# Side-chain replacements in an antibody Fv designed against the DNAJC30 J domain

Target, the J domain of mouse mitochondrial DnaJ homolog subfamily C member 30: ALYELLGVPSTATQAQIKAAYYRQSFLYHPDRNPGSAEAAERFTRVSEAYLVLGSTILRRKYDRGL

Starting antibody Fv: VH: EVQLVESGGGLVQPGGSLRLSCAASGFTFSGYGMNWVRQAPGKGLEWVSYIFNKDGFPYYADSVKGRFTISRDNAKNSLYLQMNSLRAEDTAVYYCARGSGDGGSRGSGTMFKYWGQGTLVTVSS VL: DIVMTQSPLSLPVTPGEPASISCRSSQSLQLTKDKSYLDWYLQKPGQSPQLLIYLASNRASGVPDRFSGSGSGTDFTLKISRVEAEDVGVYYCMQGLFPYTFGQGTRLEIK

Folding the sequences together gives this model.
């Protein structure tokens, strides 16, 4: 689910994950999407996905089901 | 009355550096994301960079990433573009443009609603 | 990057006649339900660009109602119901996804 939220495969490199987060955070940023609950929810989910997948330690735990 | 005034353009050699400024007035500067957009002589428009209003998080076109740094000083109502490692293809009029605000009503959703007059940067030997 | 293709590139018009400019994107510009992230700008001779239309069809404040935008997804149109002399300039479409990209421009001139 987290990989789908960022739009990357589970084999993505950390650089690809960072680039995907960069793109997604721009697209759904509240400053660009005023009054959009859909964009705000997506922005939150994308940000939470990056907290996990952007960390090699947390990503390893996530990939193992921990 | 919304006003955006760019300054700092000039002639510089390839590999050089230049810092552009944009002075804002007539609106609550800290409530809006800000952009730089450039236009090479006789050519079309190219987006360069964007910085959000609250967290100041920056975004760049690939052509300038790693060489240009956008920043803002909300206390001074000012937007900046630090340009390093300049190339001939960076020659352009640089416009400061106001992006979307964070208002809850029918703000525009994107967009360069207000533009400055532009400042010319020429990169030539 | 999303490629924006405008047509025509040159548009001579007799005053009082309608004008139409097409903009096509290489990918859908619909990010959220019911919104297409497509703007239209006019750059009059010697001036900075000015916003005409945002989110495909919304007229910016102060823009005359003879300007209208339509379309969704990948195909967009700007229409001017009756061209006036002050409408001369270059019209750009721009996609508001990431990274922002502009069409090549359509030069409207009075013939």
């Amino acid at each position: 689910a987290l990989y789908e939220l960022l739009g990357v495969p589970s084999t993505a490199t950390q650089a690809q994950i960072k680039a995907a987060y960069y793109r997604q955070s721009f697209l759904y940023h509240p400053d660009r999407n005023p009054g959009s609950a859909e964009a705000a929810e997506r922005f939150t989910r994308v940000s939470e996905a990056y907290l996990v997948l952007g960390s090699t330690i947390l990503r390893r735990k996530y990939d193992r089901g921990l | 009355e919304v006003q955006l005034v760019e300054s700092g353009g000039g002639l510089v050699q390839p590999g050089g550096s230049l810092r552009l400024s944009c002075a804002a007035s007539g609106f609550t500067f800290s409530g809006y994301g800000m952009n730089w957009v450039r236009q090479a002589p006789g050519k079309g428009l190219e987006w360069v960079s964007y910085i959000f209003n609250k967290d100041g998080f920056p975004y760049y076109a690939d052509s300038v990433k790693g060489r240009f740094t956008i920043s803002r000083d909300n206390a001074k109502n000012s937007l900046y573009l630090q340009m390093n490692s300049l190339r001939a293809e960076d020659t352009a009029v640089y416009y400061c443009a106001r992006g979307s605000g964070d208002g809850g009503s029918r703000g525009s959703g994107t967009m360069f609603k207000y533009w400055g007059q532009g400042t010319l940067v020429t990169v030539s030997s | 990057d999303i490629v924006m293709t405008q047509s025509p590139l040159s548009l001579p018009v007799t005053p009082g006649e309608p004008a139409s400019i097409s903009c096509r994107s290489s990918q859908s510009l619909q990010l959220t339900k019911d919104k297409s992230y497509l703007d239209w700008y006019l750059q009059k001779p010697g001036q900075s660009p000015q916003l005409l239309i945002y989110l495909a069809s919304n007229r910016a404040s102060g823009v005359p109602d003879r300007f209208s935008g339509s379309g969704s997804g990948t195909d967009f149109t700007l229409k001017i119901s009756r061209v006036e002399a002050e409408d001369v300039g270059v019209y750009y479409c721009m996609q508001g996804l990431f990274p922002y990209t502009f069409g090549q421009g359509t030069r409207l001139e009075i013939k």

The site was a largely helical surface around target F26, which initially touched heavy-chain Y50, F52 and Y59 and light-chain F98 and Y100. Beside it lay the more polar target residues H29, D31, R32 and N33. Numbering is sequential along each chain. All structures and binding outcomes were computed, not measured.

## 1. Heavy-chain F52K and Y59F

Heavy-chain F52K and Y59F, both in CDR-H2, were examined together, and predicted binding was diminished. F52 had rested against target F26, H29 and D31, while Y59 had touched target Y22 and F26 and hydrogen-bonded to S25. The mutant could not be placed reliably, but losing either the ring or the hydroxyl may have mattered. The starting design was retained.

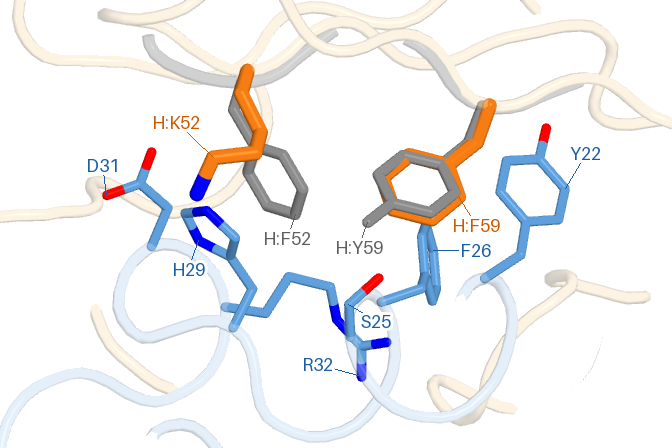
Heavy-chain F52K and Y59F overlaid on the earlier pose near target Y22, S25, F26 and H29, with old side chains gray, new ones orange and target residues blue. In every panel, a dashed line is a polar contact in that particular model; some don't hold up in repeat predictions, and the text doesn't count them.

## 2. Heavy-chain P58V and Y59V

With heavy-chain P58V and Y59V, predicted binding weakened greatly, and neither was kept. P58 had made no lasting target contact, and the mutant's pose was uncertain. Valine lacks the reach and hydroxyl with which Y59 had met target Y22, S25 and F26, although removing proline could also have loosened CDR-H2.

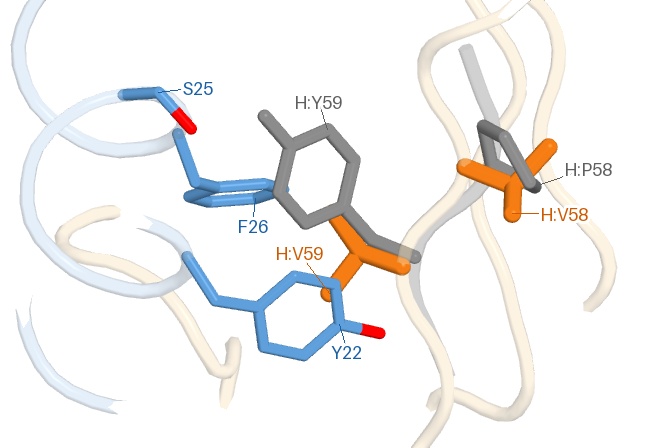
Heavy-chain P58V and Y59V overlaid on the earlier pose beside target Y22, S25 and F26.

## 3. Heavy-chain S100R and G109F

The computed effect of heavy-chain S100R and G109F was unfavorable for binding, and both were dropped. In CDR-H3, S100 had grazed target D31 and R32, and G109 had grazed target R32 and P34. No dependable pose emerged, so crowding by the larger side chains remained only a possible explanation.

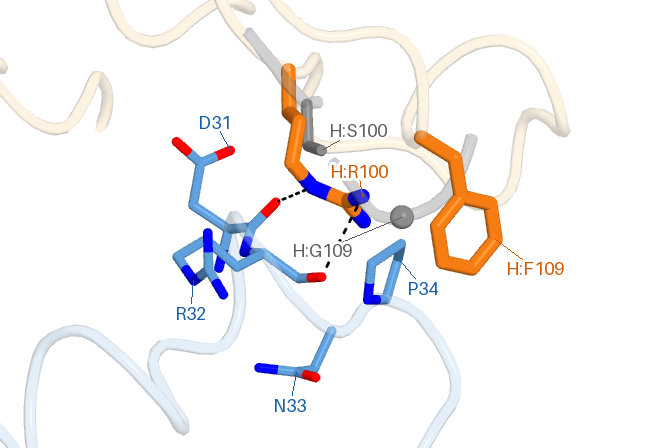
Heavy-chain S100R and G109F with target D31, R32, N33 and P34.

## 4. Light-chain F98T and Y100R

For predicted binding, light-chain F98T with Y100R was harmful, and the starting design stood. Both CDR-L3 rings had lain against target F26, and F98 had also contacted target R23. The mutant's placement was unresolved. A short polar side chain and a charged one probably made a poorer seat for the target's phenyl ring.

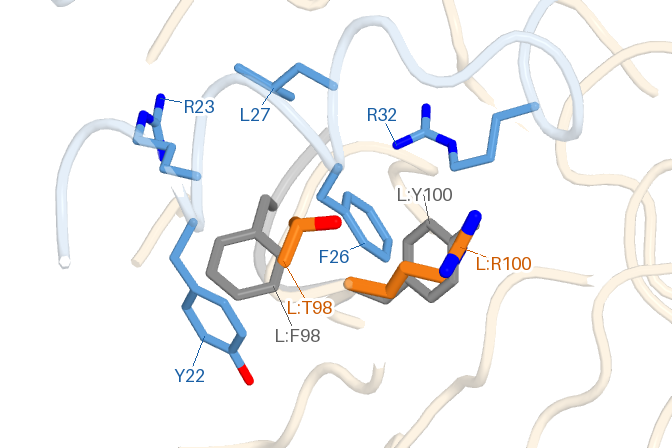
Light-chain F98T and Y100R overlaid on the earlier pose near target R23, F26 and R32.

## 5. Heavy-chain F57M and light-chain L31F

The heavy-chain F57M and light-chain L31F replacements helped predicted binding and were carried forward. Heavy-chain position 57 exchanged contact with target Y22 for Y21. In CDR-L1, F31 met target L27 and Y28 as leucine had, perhaps with a broader nonpolar face.

Elsewhere, the heavy-chain K54 backbone gained a hydrogen bond to target D31 and heavy-chain D55 settled against target H29, while light-chain Y37 lost its bond to target N33. Neither replacement could be credited alone.

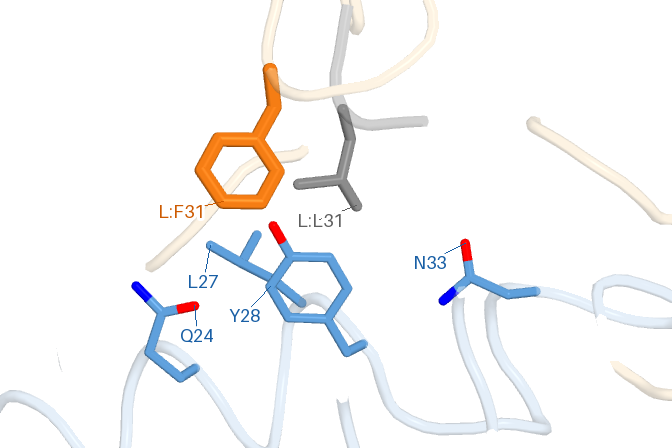
Light-chain L31F with target Q24, L27, Y28 and N33.

## 6. Heavy-chain D55F and light-chain F98P

The mutant bearing heavy-chain D55F and light-chain F98P was predicted to engage the target far less strongly than the best design so far, and was discarded. D55 had hydrogen-bonded to target H29, and F98 had touched target Y22, R23 and F26. No reliable pose was found, but phenylalanine cannot supply that side-chain bond, and proline removes the aromatic surface while constraining the backbone.

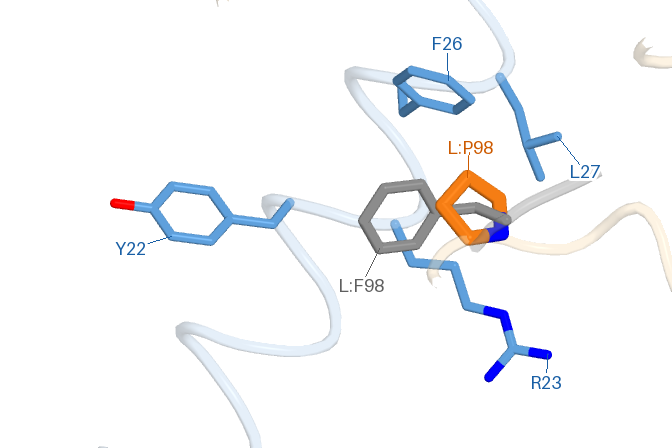
Light-chain F98P with target Y22, R23, F26 and L27.

## 7. Heavy-chain D102W and light-chain F31V

When heavy-chain D102W and light-chain F31V were examined, predicted binding was sharply diminished, and neither was retained. D102 had only brushed target P34, whereas F31 had covered target L27 and Y28. Valine may have been too short for that patch, or tryptophan too bulky in CDR-H3; the uncertain pose left this open.

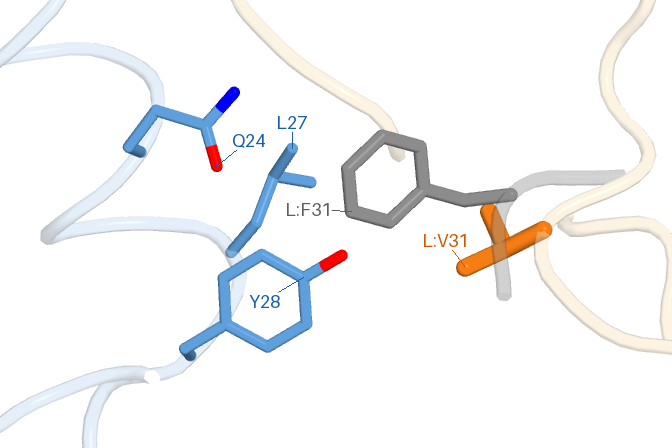
Light-chain F31V with target Q24, L27 and Y28.

## 8. Heavy-chain F52N and D55E

With heavy-chain F52N and D55E, modelled binding weakened greatly, and the pair was set aside. F52 had spanned target F26, H29, D31 and R32, a surface that asparagine was unlikely to cover. Glutamate kept the charge of D55, but its extra length may have disturbed the bond to target H29. No trustworthy pose was available to check either idea.

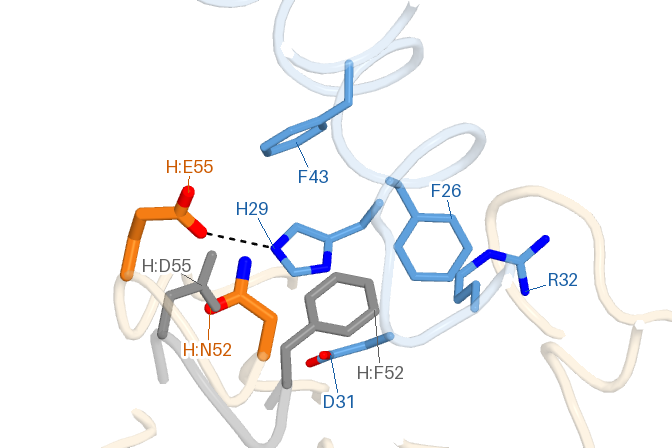
Heavy-chain F52N and D55E with target F26, H29, D31 and R32.

## 9. Heavy-chain S108T and light-chain F98M

Heavy-chain S108T with light-chain F98M had an unfavorable effect on predicted binding and was not adopted. M98 still touched target F26 and formed a backbone hydrogen bond to R23, but lacked the ring's packing against Y22 and R23, suggesting that a flat side chain fitted better. Heavy-chain position 108 lost its glancing contact with target P34, and light-chain G96 its backbone bond to target R32.

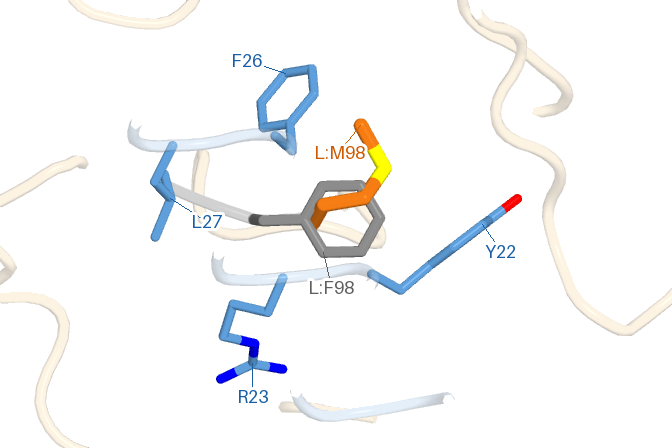
Light-chain F98M with target Y22, R23, F26 and L27.

## 10. Light-chain F31M and K33S

For predicted binding, light-chain F31M with K33S was essentially inconsequential, so the best design so far stayed unchanged. M31 preserved the contacts with target L27 and Y28, suggesting that a long nonpolar side chain could stand in for the ring. Neither K33 nor S33 consistently reached the target.

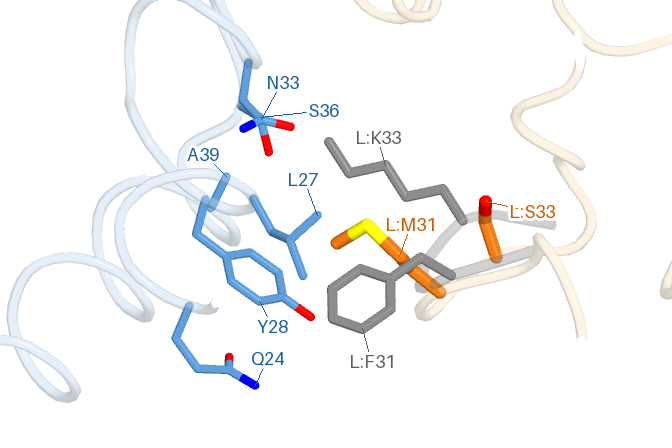
Light-chain F31M and K33S with target L27, Y28, N33 and S36.

## 11. Heavy-chain F52Y and Y59F

The heavy-chain F52Y and Y59F replacements hurt predicted binding and were dropped. Y52 gained a hydrogen bond to the target F26 backbone but lost contact with R32. F59 remained against target Y22 and F26, without the former bonds to S25 and the F26 backbone. As in mutant 1, the missing hydroxyl was a plausible cause, but position 52 had changed too.

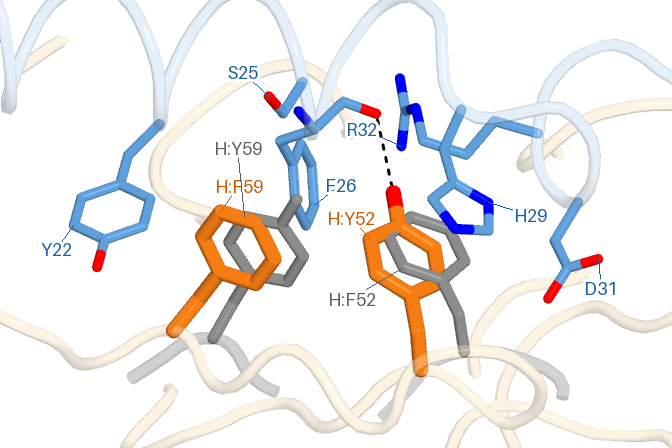
Heavy-chain F52Y and Y59F with target Y22, S25, F26 and R32.

## 12. Heavy-chain D102N and S108N

The mutant with heavy-chain D102N and S108N was predicted to engage the target about as strongly as the best design so far, and was not kept. Both original residues had skimmed target P34. Afterwards, N102 skimmed target D31 and P34, and N108 had no persistent contact, consistent with a peripheral role for these CDR-H3 positions.

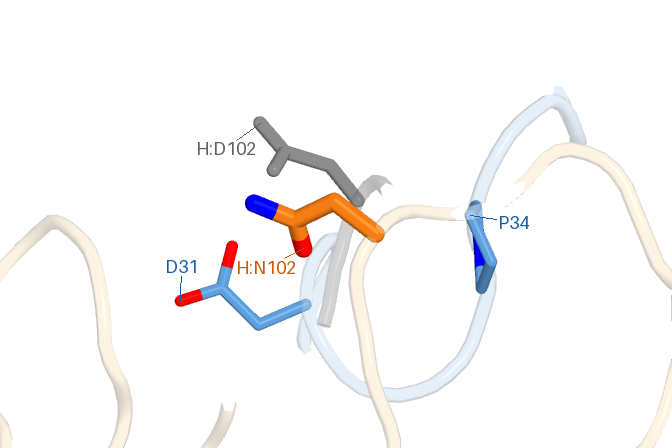
Heavy-chain D102N with target D31 and P34.

## 13. Heavy-chain T110D and light-chain F98Y

Heavy-chain T110D and light-chain F98Y were examined together; predicted binding was enhanced, and both were carried forward. Y98 kept a ring against target R23 and F26 and touched L27 instead of Y22. Target Y22 gained contact with heavy-chain M57 but lost a hydrogen bond to the heavy-chain Y60 backbone. Heavy-chain position 110 made no stable target contact before or after, so any contribution from it went unexplained.

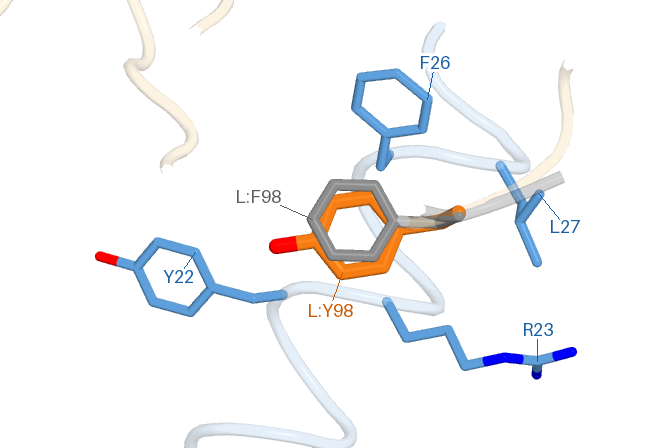
Light-chain F98Y with target Y22, R23, F26 and L27.

## 14. Heavy-chain Y50F and light-chain Y98F

With heavy-chain Y50F and light-chain Y98F, predicted binding weakened, so both tyrosines stayed. F50 still met target F26, while F98 shifted from target L27 back to Y22. Heavy-chain M57 lost target Y21 and Y22, and heavy-chain Y60 and K65 engaged Y22 instead. This partial reversal of mutant 13 suggested a preference for light-chain Y98, although Y50F could have contributed.

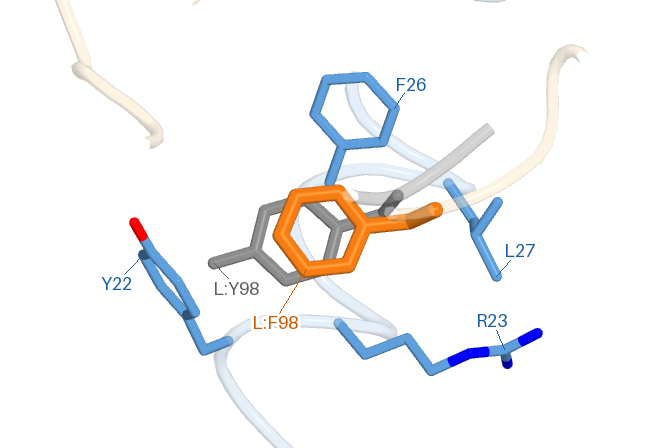
Light-chain Y98F with target Y22, R23, F26 and L27.

## 15. Heavy-chain N53S and light-chain P99V

The heavy-chain N53S and light-chain P99V replacements helped predicted binding and were kept. S53 preserved a backbone hydrogen bond to target D31 and added one through its hydroxyl, a good partner for aspartate. V99 lightly touched target F26, whereas proline had made no regular contact.

Heavy-chain M57 reached target S25, and heavy-chain Y59 traded its bond to S25 for one to the target Y22 backbone. Target R32 gained a bond to the light-chain L97 backbone and lost one to light-chain Y100. Either replacement could have driven the gain.

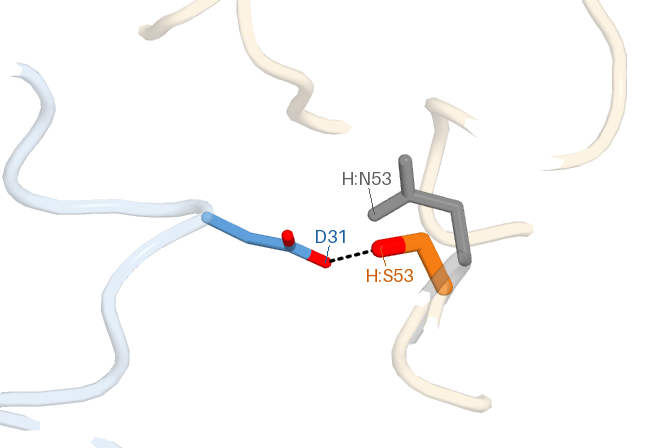
Heavy-chain N53S with target D31.

## The resulting design and the target's preferences

The best design overall carried heavy-chain N53S, F57M and T110D and light-chain L31F, F98Y and P99V: VH: EVQLVESGGGLVQPGGSLRLSCAASGFTFSGYGMNWVRQAPGKGLEWVSYIFSKDGMPYYADSVKGRFTISRDNAKNSLYLQMNSLRAEDTAVYYCARGSGDGGSRGSGDMFKYWGQGTLVTVSS VL: DIVMTQSPLSLPVTPGEPASISCRSSQSLQFTKDKSYLDWYLQKPGQSPQLLIYLASNRASGVPDRFSGSGSGTDFTLKISRVEAEDVGVYYCMQGLYVYTFGQGTRLEIK

It was predicted to bind far better than the starting design, with moderate confidence in the modelled interface.

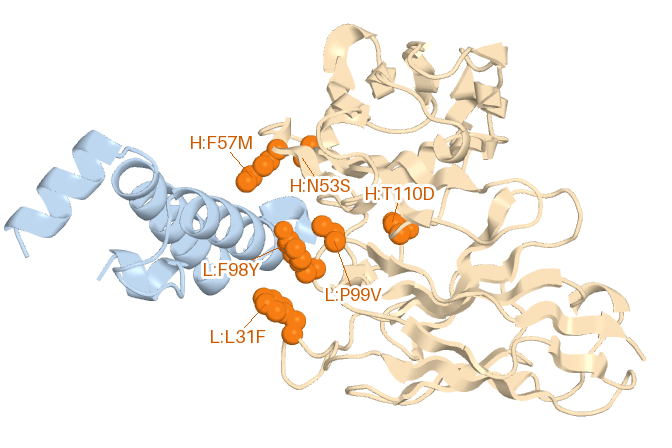
The final complex, with the target pale blue, the binder pale orange and side chains differing from the start as orange spheres.

Because replacements came in pairs, preferences at single positions remained inferences. The predictions favored aromatic rings around target F26, supplied by heavy-chain F52 and Y59 and light-chain Y98 and Y100, with Y59 also hydrogen-bonding to the target helix. On either side, they favored sizeable nonpolar residues: phenylalanine or methionine at light-chain 31 against target L27 and Y28, and methionine at heavy-chain 57 against target Y21, Y22 and S25. At the polar edge, they favored hydrogen bonds from heavy-chain S53 to target D31, heavy-chain D55 to target H29, and the light-chain G96 and L97 backbones to target R32.

The predictions disfavored pairs that replaced the central rings with small, flexible or charged residues, removed interface tyrosine hydroxyls, or put bulky side chains into CDR-H3.